Shaping a minibinder against PTS sugar transporter subunit IIB

A proline, set in a loop between two glycines, was the landmark of this site on the PTS sugar transporter subunit IIB from Gammaproteobacteria. Around it lay a second loop of small residues and several arginines. The binder was a 67-residue minibinder. None of the designs was made or assayed, so every structure and outcome here is a prediction.

Target sequence: METRQLAVALLDALGGRHNLTRLRYCASRVRLALRDEALLDREKIARLGEIRALVAGAGGEHQLVLGPGKARPLYQQLVAAGGLERLVAEDR

Starting binder: SLELRIVTYRIDENGMISEVDEKGNVLPASDTLAEFMADLKALGYTNTRFERRDGKLYLVVIPYDRQ

Here is the predicted structure of the unmutated complex.
């Protein structure tokens, strides 16, 4: 699946672009927080084979395990496809 | 799989890693080496090499599709 298509499908599984309150990445993972946890569709995420795992982090953080070299491109496409530039300015 | 691309990480003195982009820029530090190596192991990435370049330490990873 193309990374842009993956980003679109992932936004849907996360409850839509307005449900994300934080978005960042690290070497192997995309890390995010949600406004309404009930909108998280874990089954849709499980069907996205590019997402190797969904891991709970501290403070309600959700972590999508992608692997080396894959997290930053997905992060960038999530920002673009979701119009999430508001979250980029808050990522420290 | 999409493509196989060598990914290079700079390792600092505190055990933090930073991705080095295609232009050679060192991106902001994003993770500990220990956490990243644990992810590599869990995901089955074994094609890795530590390199010292001009007194600096790097980790080189060749990701491949294991499916």
């Amino acid at each position: 699946m193309e990374t842009r298509q993956l980003a679109v499908a992932l936004l849907d599984a996360l409850g839509g672009r307005h449900n994300l309150t934080r978005l960042r990445y690290c070497a192997s993972r995309v890390r995010l927080a949600l406004r309404d946890e009930a909108l998280l569709d874990r089954e849709k995420i499980a069907r996205l084979g590019e997402i190797r795992a969904l891991v709970a982090g501290a403070g309600g953080e959700h972590q999508l395990v992608l692997g080396p070299g894959k997290a930053r491109p997905l992060y960038q496409q999530l920002v673009a496809a979701g119009g999430l530039e508001r979250l980029v300015a808050e990522d420290r | 799989s999409l493509e196989l691309r060598i990914v290079t990480y700079r390792i600092d003195e505190n055990g933090m890693i930073s991705e080095v982009d295609e232009k050679g820029n060192v991106l902001p530090a994003s993770d500990t080496l220990a956490e990243f190596m644990a992810d590599l192991k869990a995901l089955g990435y074994t094609n890795t090499r530590f390199e010292r370049r001009d007194g600096k330490l790097y980790l080189v990873v060749i990701p491949y599709d294991r499916q």

In the starting model, binder Phe36, Leu40, Tyr45, Val61 and Pro63 gathered around that proline, target Pro68. A binder loop rested on target Cys26, while binder Glu19 and Asp39 formed salt bridges with target Arg72 and Arg29, respectively. Each round was built on the current lead, the best design up to that point.

The first round combined I17V and Y45R. Binder Ile17, on the second strand, grazed target Ala27, and Tyr45, in a loop, lay against target Pro68. With both in place, predicted binding fell, and the starting design stayed. Val17 still grazed the alanine, but Arg45 found no stable partner. Losing a ring against the proline may have been the cost, though the substitutions were not tested separately.

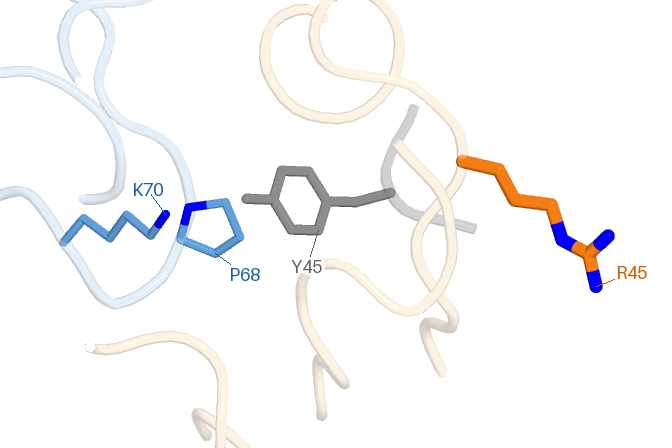
Y45R, with the old side chain in gray, the new one in orange, and target Pro68 and Lys70 in blue. In every panel, a dashed line is a polar contact in that particular model; the discussion ignores those that don't recur across predictions.

Next came L27Y and D65E. Binder Leu27, on the third strand, leaned on target Arg72; Asp65, on the fifth, had no lasting contact. For this variant, binding probably improved, and it became the current lead. Tyr27 kept the arginine contact and binder Glu19 now packed there too, while Glu65 remained free. An aromatic face suits arginine's flat guanidinium group, making the tyrosine a plausible but unproven cause.

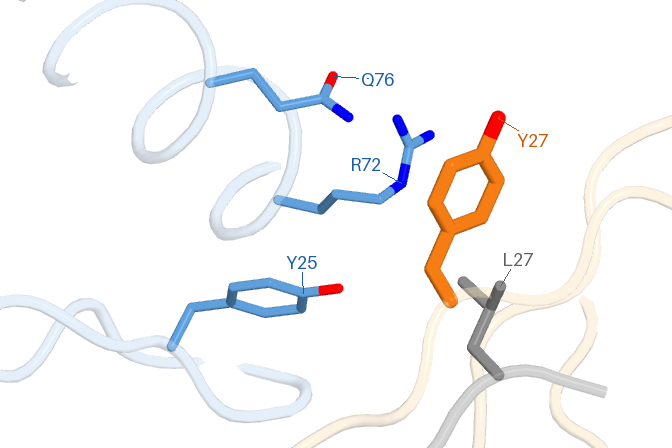
L27Y beside target Tyr25, Arg72 and Gln76.

Round three paired E19R with D39L. Binder Glu19, on the second strand, bridged to target Arg72, and Asp39, on the helix, engaged target Ser28 and Arg29. Our calculations indicated that the pair strongly disfavored complex formation. No reliable bound arrangement emerged, presumably because two salt bridges were removed and a positive charge was placed opposite an arginine.

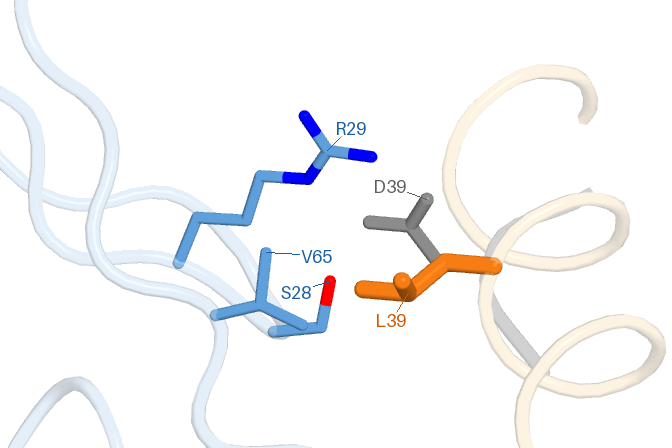
D39L laid onto the earlier design's pose, with target Ser28, Arg29 and Val65.

D31E lengthened a binder loop aspartate that touched target Cys26 and Ala27 and hydrogen-bonded to the latter's backbone. The change left predicted affinity about the same, and the lead stood. Glu31 preserved the hydrogen bond and the cysteine contact, suggesting that either acid could serve.

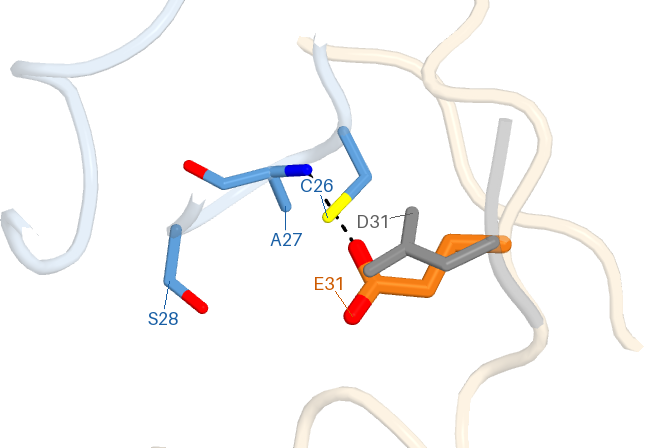
D31E beside target Cys26, Ala27 and Ser28.

Y9M and I17Q followed. Binder Tyr9, on the first strand, touched target Pro68 and hydrogen-bonded to the Gly69 backbone; binder Ile17 rested on target Ala27. With these applied, binding was presumably reduced. Met9 settled on the alanine instead of the proline loop, and Gln17 scarcely reached the target. Either the missing ring or the added polarity could have been responsible.

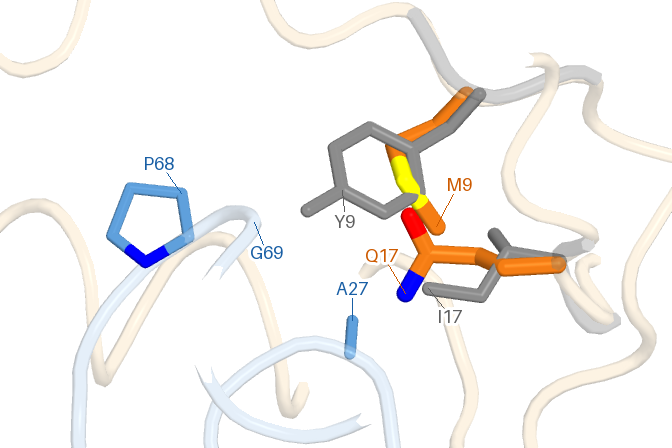
Y9M and I17Q with target Ala27, Pro68 and Gly69.

Round six turned two binder acids into amides with E19Q and E65Q. Glu19 had paired with target Arg72, whereas Glu65 had no regular partner. With the amides in place, computed binding fell. Gln19 only brushed target Gly69 and Arg72, and Gln65 brushed target Arg52. The lost salt bridge seemed the likelier explanation.

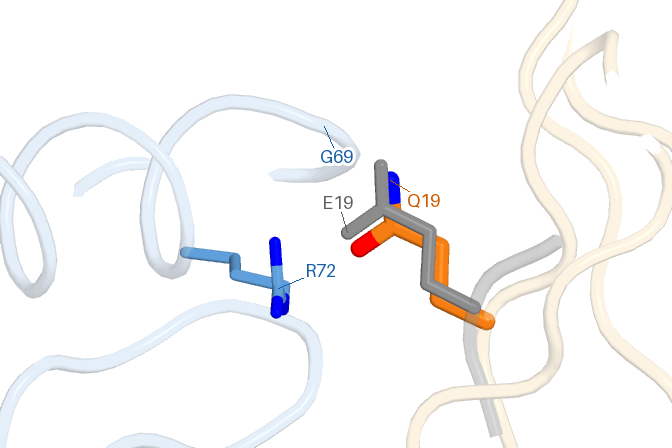
E19Q near target Gly69 and Arg72.

R5Y replaced an arginine on the binder's first strand that made no consistent contact. For this variant, binding probably persisted much as before, and the substitution was not kept. Tyr5 skimmed target Pro68 and Lys70, apparently too lightly to matter.

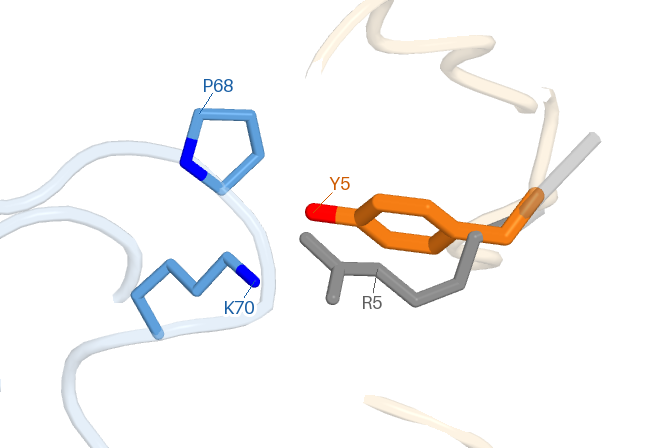
R5Y near target Pro68 and Lys70.

A29L enlarged a binder loop alanine that sat against target Cys26 and Ala27. Our calculations indicated that it favored complex formation, and it joined the current lead. Leu29 retained both contacts and extended to target Tyr25, probably burying nonpolar surface that a methyl group could not reach.

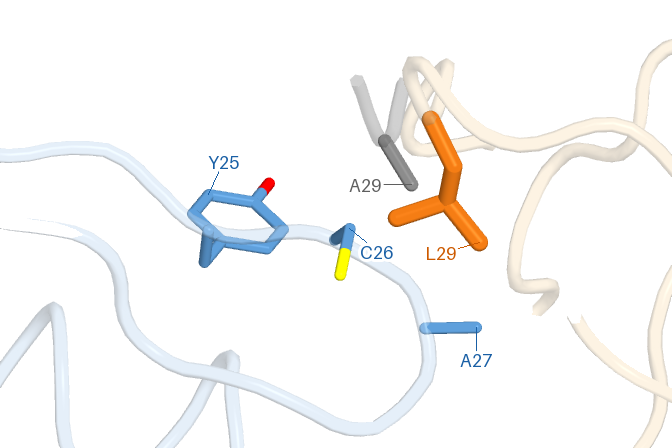
A29L with target Tyr25, Cys26 and Ala27.

Round nine tried Y27V, at the binder tyrosine lying on target Arg72. The change decreased predicted affinity. Val27 made only glancing contact with target Tyr25 and Arg72. Taken with the earlier leucine, this suggested that covering the arginine called for a long, broad side chain.

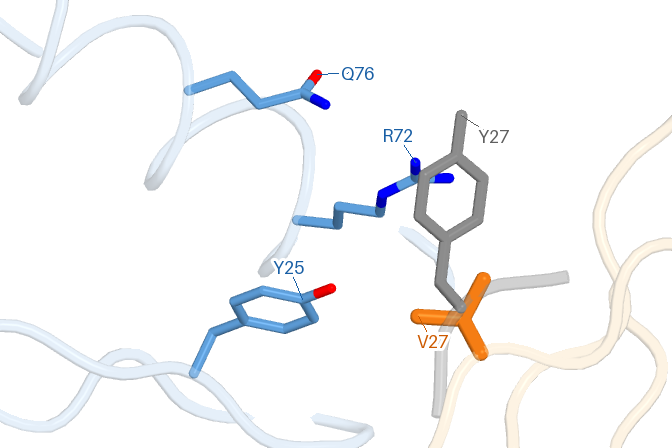
Y27V with target Tyr25, Arg72 and Gln76.

Y9R and L40S came together. Binder Tyr9 hydrogen-bonded to the backbone of target Gly69, and Leu40, on the binder's helix, pressed on target Pro68. With both applied, binding was presumably much reduced. The complex could not be modelled with confidence. A new cation near a basic surface and a smaller, polar neighbor for the proline could each have contributed.

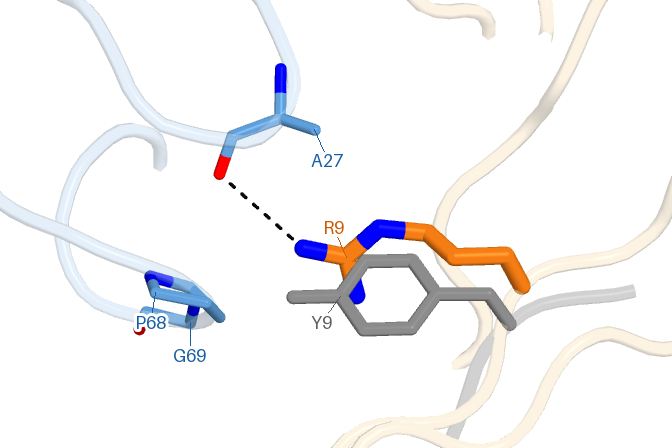
Y9R with target Ala27, Pro68 and Gly69.

T8I altered a threonine on the binder's first strand that had no persistent contact with the target. With it in place, predicted binding stayed roughly level, and the lead was unchanged. Ile8 was equally uninvolved, which probably explained the result.

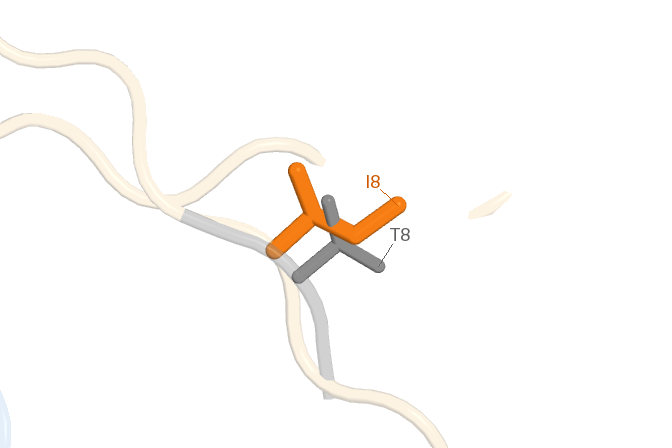
T8I, with no target residue close enough to be drawn.

Round twelve made D31F, at the binder aspartate that touched target Cys26 and bonded to the Ala27 backbone. For this variant, binding probably deteriorated sharply. Phe31 lay against both residues but offered no hydrogen bond, so nonpolar contact was apparently a poor replacement for a polar partner to that backbone.

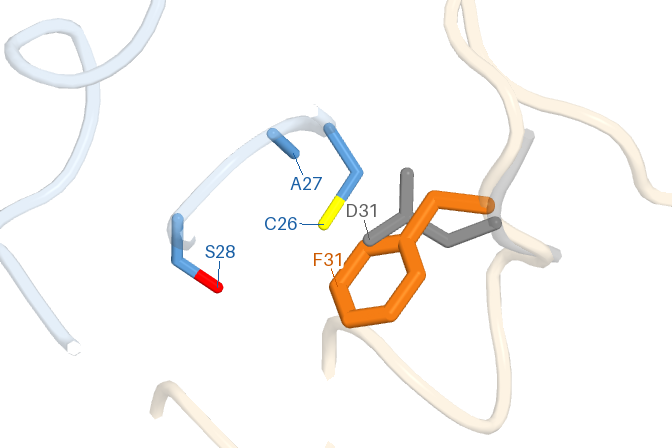
D31F beside target Cys26, Ala27 and Ser28.

E19N changed only the binder glutamate paired with target Arg72. Our calculations indicated that it heavily disfavored complex formation. Shorter and uncharged, Asn19 hardly met target Tyr25 or Arg72. This was the cleanest evidence that the salt bridge mattered.

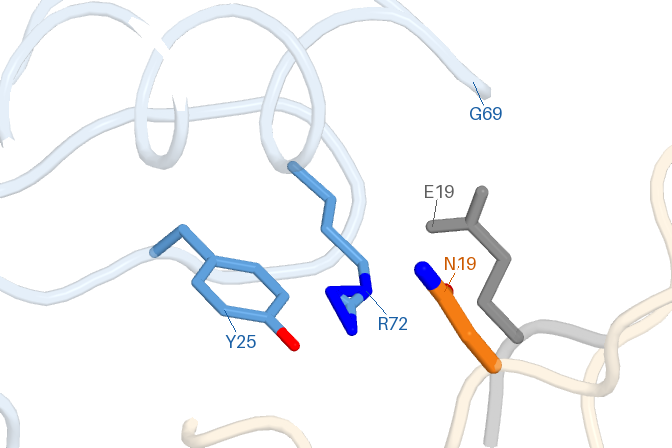
E19N with target Tyr25, Gly69 and Arg72.

D31E then returned, accompanied by T46N. Binder Asp31 still held target Cys26 and the Ala27 backbone, while Thr46, in another binder loop, had no steady partner. Together the changes increased predicted affinity, and both entered the current lead. Glu31 made the same contacts as the aspartate, and Asn46 stayed free. Elsewhere, binder Arg5 gained a hydrogen bond to the target Pro68 backbone but approached the like-charged Lys70, and binder Phe36 and Asp39 let go of target Ser28. These contacts did not clearly explain the gain, and D31E alone had been neutral in an earlier lead.

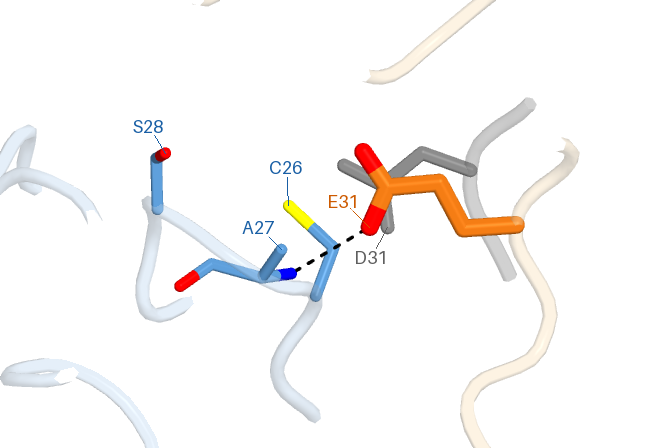
D31E with target Cys26, Ala27 and Ser28.

D39I replaced the binder's helical aspartate that bridged to target Arg29. With it applied, binding was expected to be greatly reduced. Ile39 touched the arginine without balancing its charge, and binder Phe36 came away from target Pro68. Binder Glu31 picked up a salt bridge to the same arginine, but seemingly could not compensate.

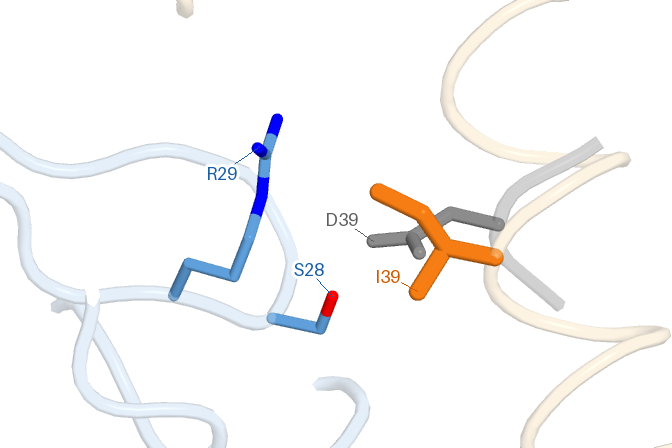
D39I beside target Ser28 and Arg29.

P63Y changed a proline on the binder's fifth strand that by then had no stable target contact. With it in place, predicted binding rose, and the variant became the current lead. Tyr63 lay against target Pro68 and hydrogen-bonded to its backbone, a bond that binder Arg5 gave up. Binder Glu65 also gained a salt bridge with target Lys70. Tyrosine probably suited this spot by offering both a ring for the proline and a hydroxyl for the backbone.

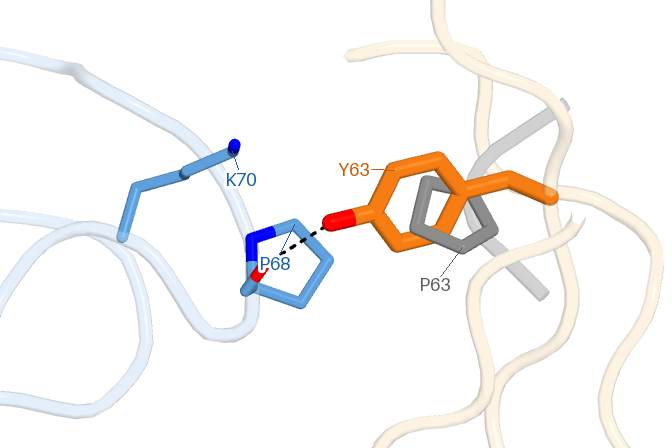
P63Y near target Pro68 and Lys70.

Round seventeen combined E19D and E31I. Binder Glu19 paired with target Arg72, and binder Glu31 met target Cys26 and the Ala27 backbone. For this variant, binding probably deteriorated severely. Asp19 kept the salt bridge and added a hydrogen bond to target Tyr25, but Ile31 lost the backbone bond and nearly all contact. Binder Tyr27 and Phe36 also slipped off target Arg72 and Pro68, respectively. The parallel with D31F pointed toward the isoleucine, although the shorter acid could not be cleared.

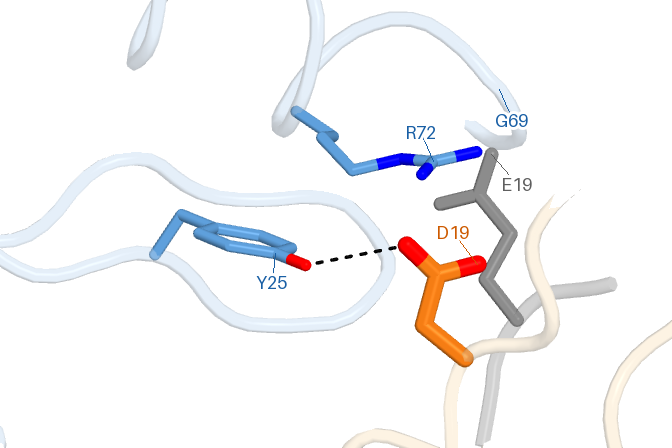
E19D with target Tyr25, Gly69 and Arg72.

Y9F removed the hydroxyl from binder Tyr9, which touched target Ala27 and bonded to the Gly69 backbone. Our calculations indicated that it was about neutral toward complex formation, so the tyrosine stayed. Phe9 lost the hydrogen bond but nestled against target Ala27 and Pro68, suggesting that the ring mattered more than its hydroxyl.

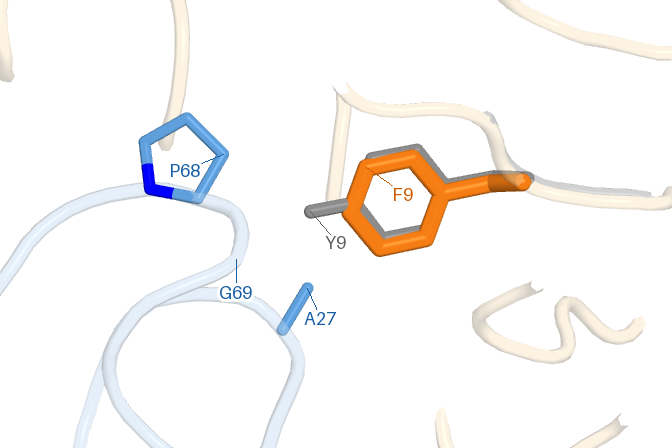
Y9F with target Ala27, Pro68 and Gly69.

The best design was therefore the lead from round sixteen, carrying L27Y, A29L, D31E, T46N, P63Y and D65E. It was predicted to bind far better than the start, with a confidently modelled interface.

Final binder: SLELRIVTYRIDENGMISEVDEKGNVYPLSETLAEFMADLKALGYNNTRFERRDGKLYLVVIYYERQ

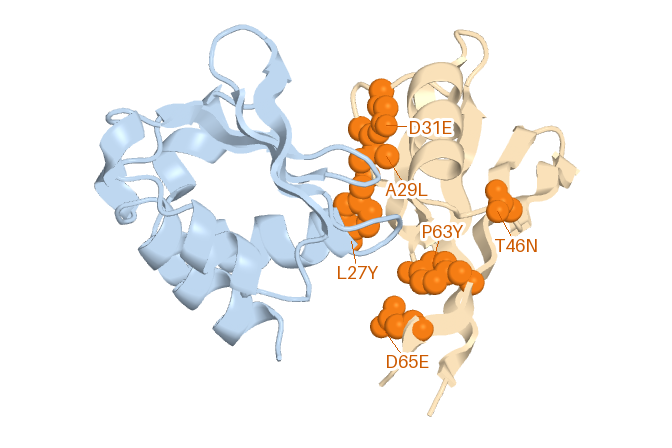
The whole final complex, with the target in pale blue, the binder in pale orange, and side chains that differ from the start as orange spheres.

For this target, the predictions favored an aromatic and aliphatic cradle around its Pro68, built from binder Phe36, Leu40, Tyr45, Val61 and Tyr63, with binder Leu43 alongside on target Arg52 and Val65. They favored acids facing the arginines: binder Glu19 for target Arg72 and binder Asp39 for target Arg29. Along the target's Tyr25 to Ala27 stretch, they preferred leucine at binder position 29 and an acid able to hydrogen-bond to the backbone at position 31. Binder position 27 did best with tyrosine over the arginine, and position 9 accepted tyrosine or phenylalanine. The changes to avoid, by the same predictions, were neutralizing or reversing the charge at binder position 19, putting hydrophobic residues at 31 or 39, shrinking 27, and probably trading the proline's nonpolar neighbors for polar or basic ones.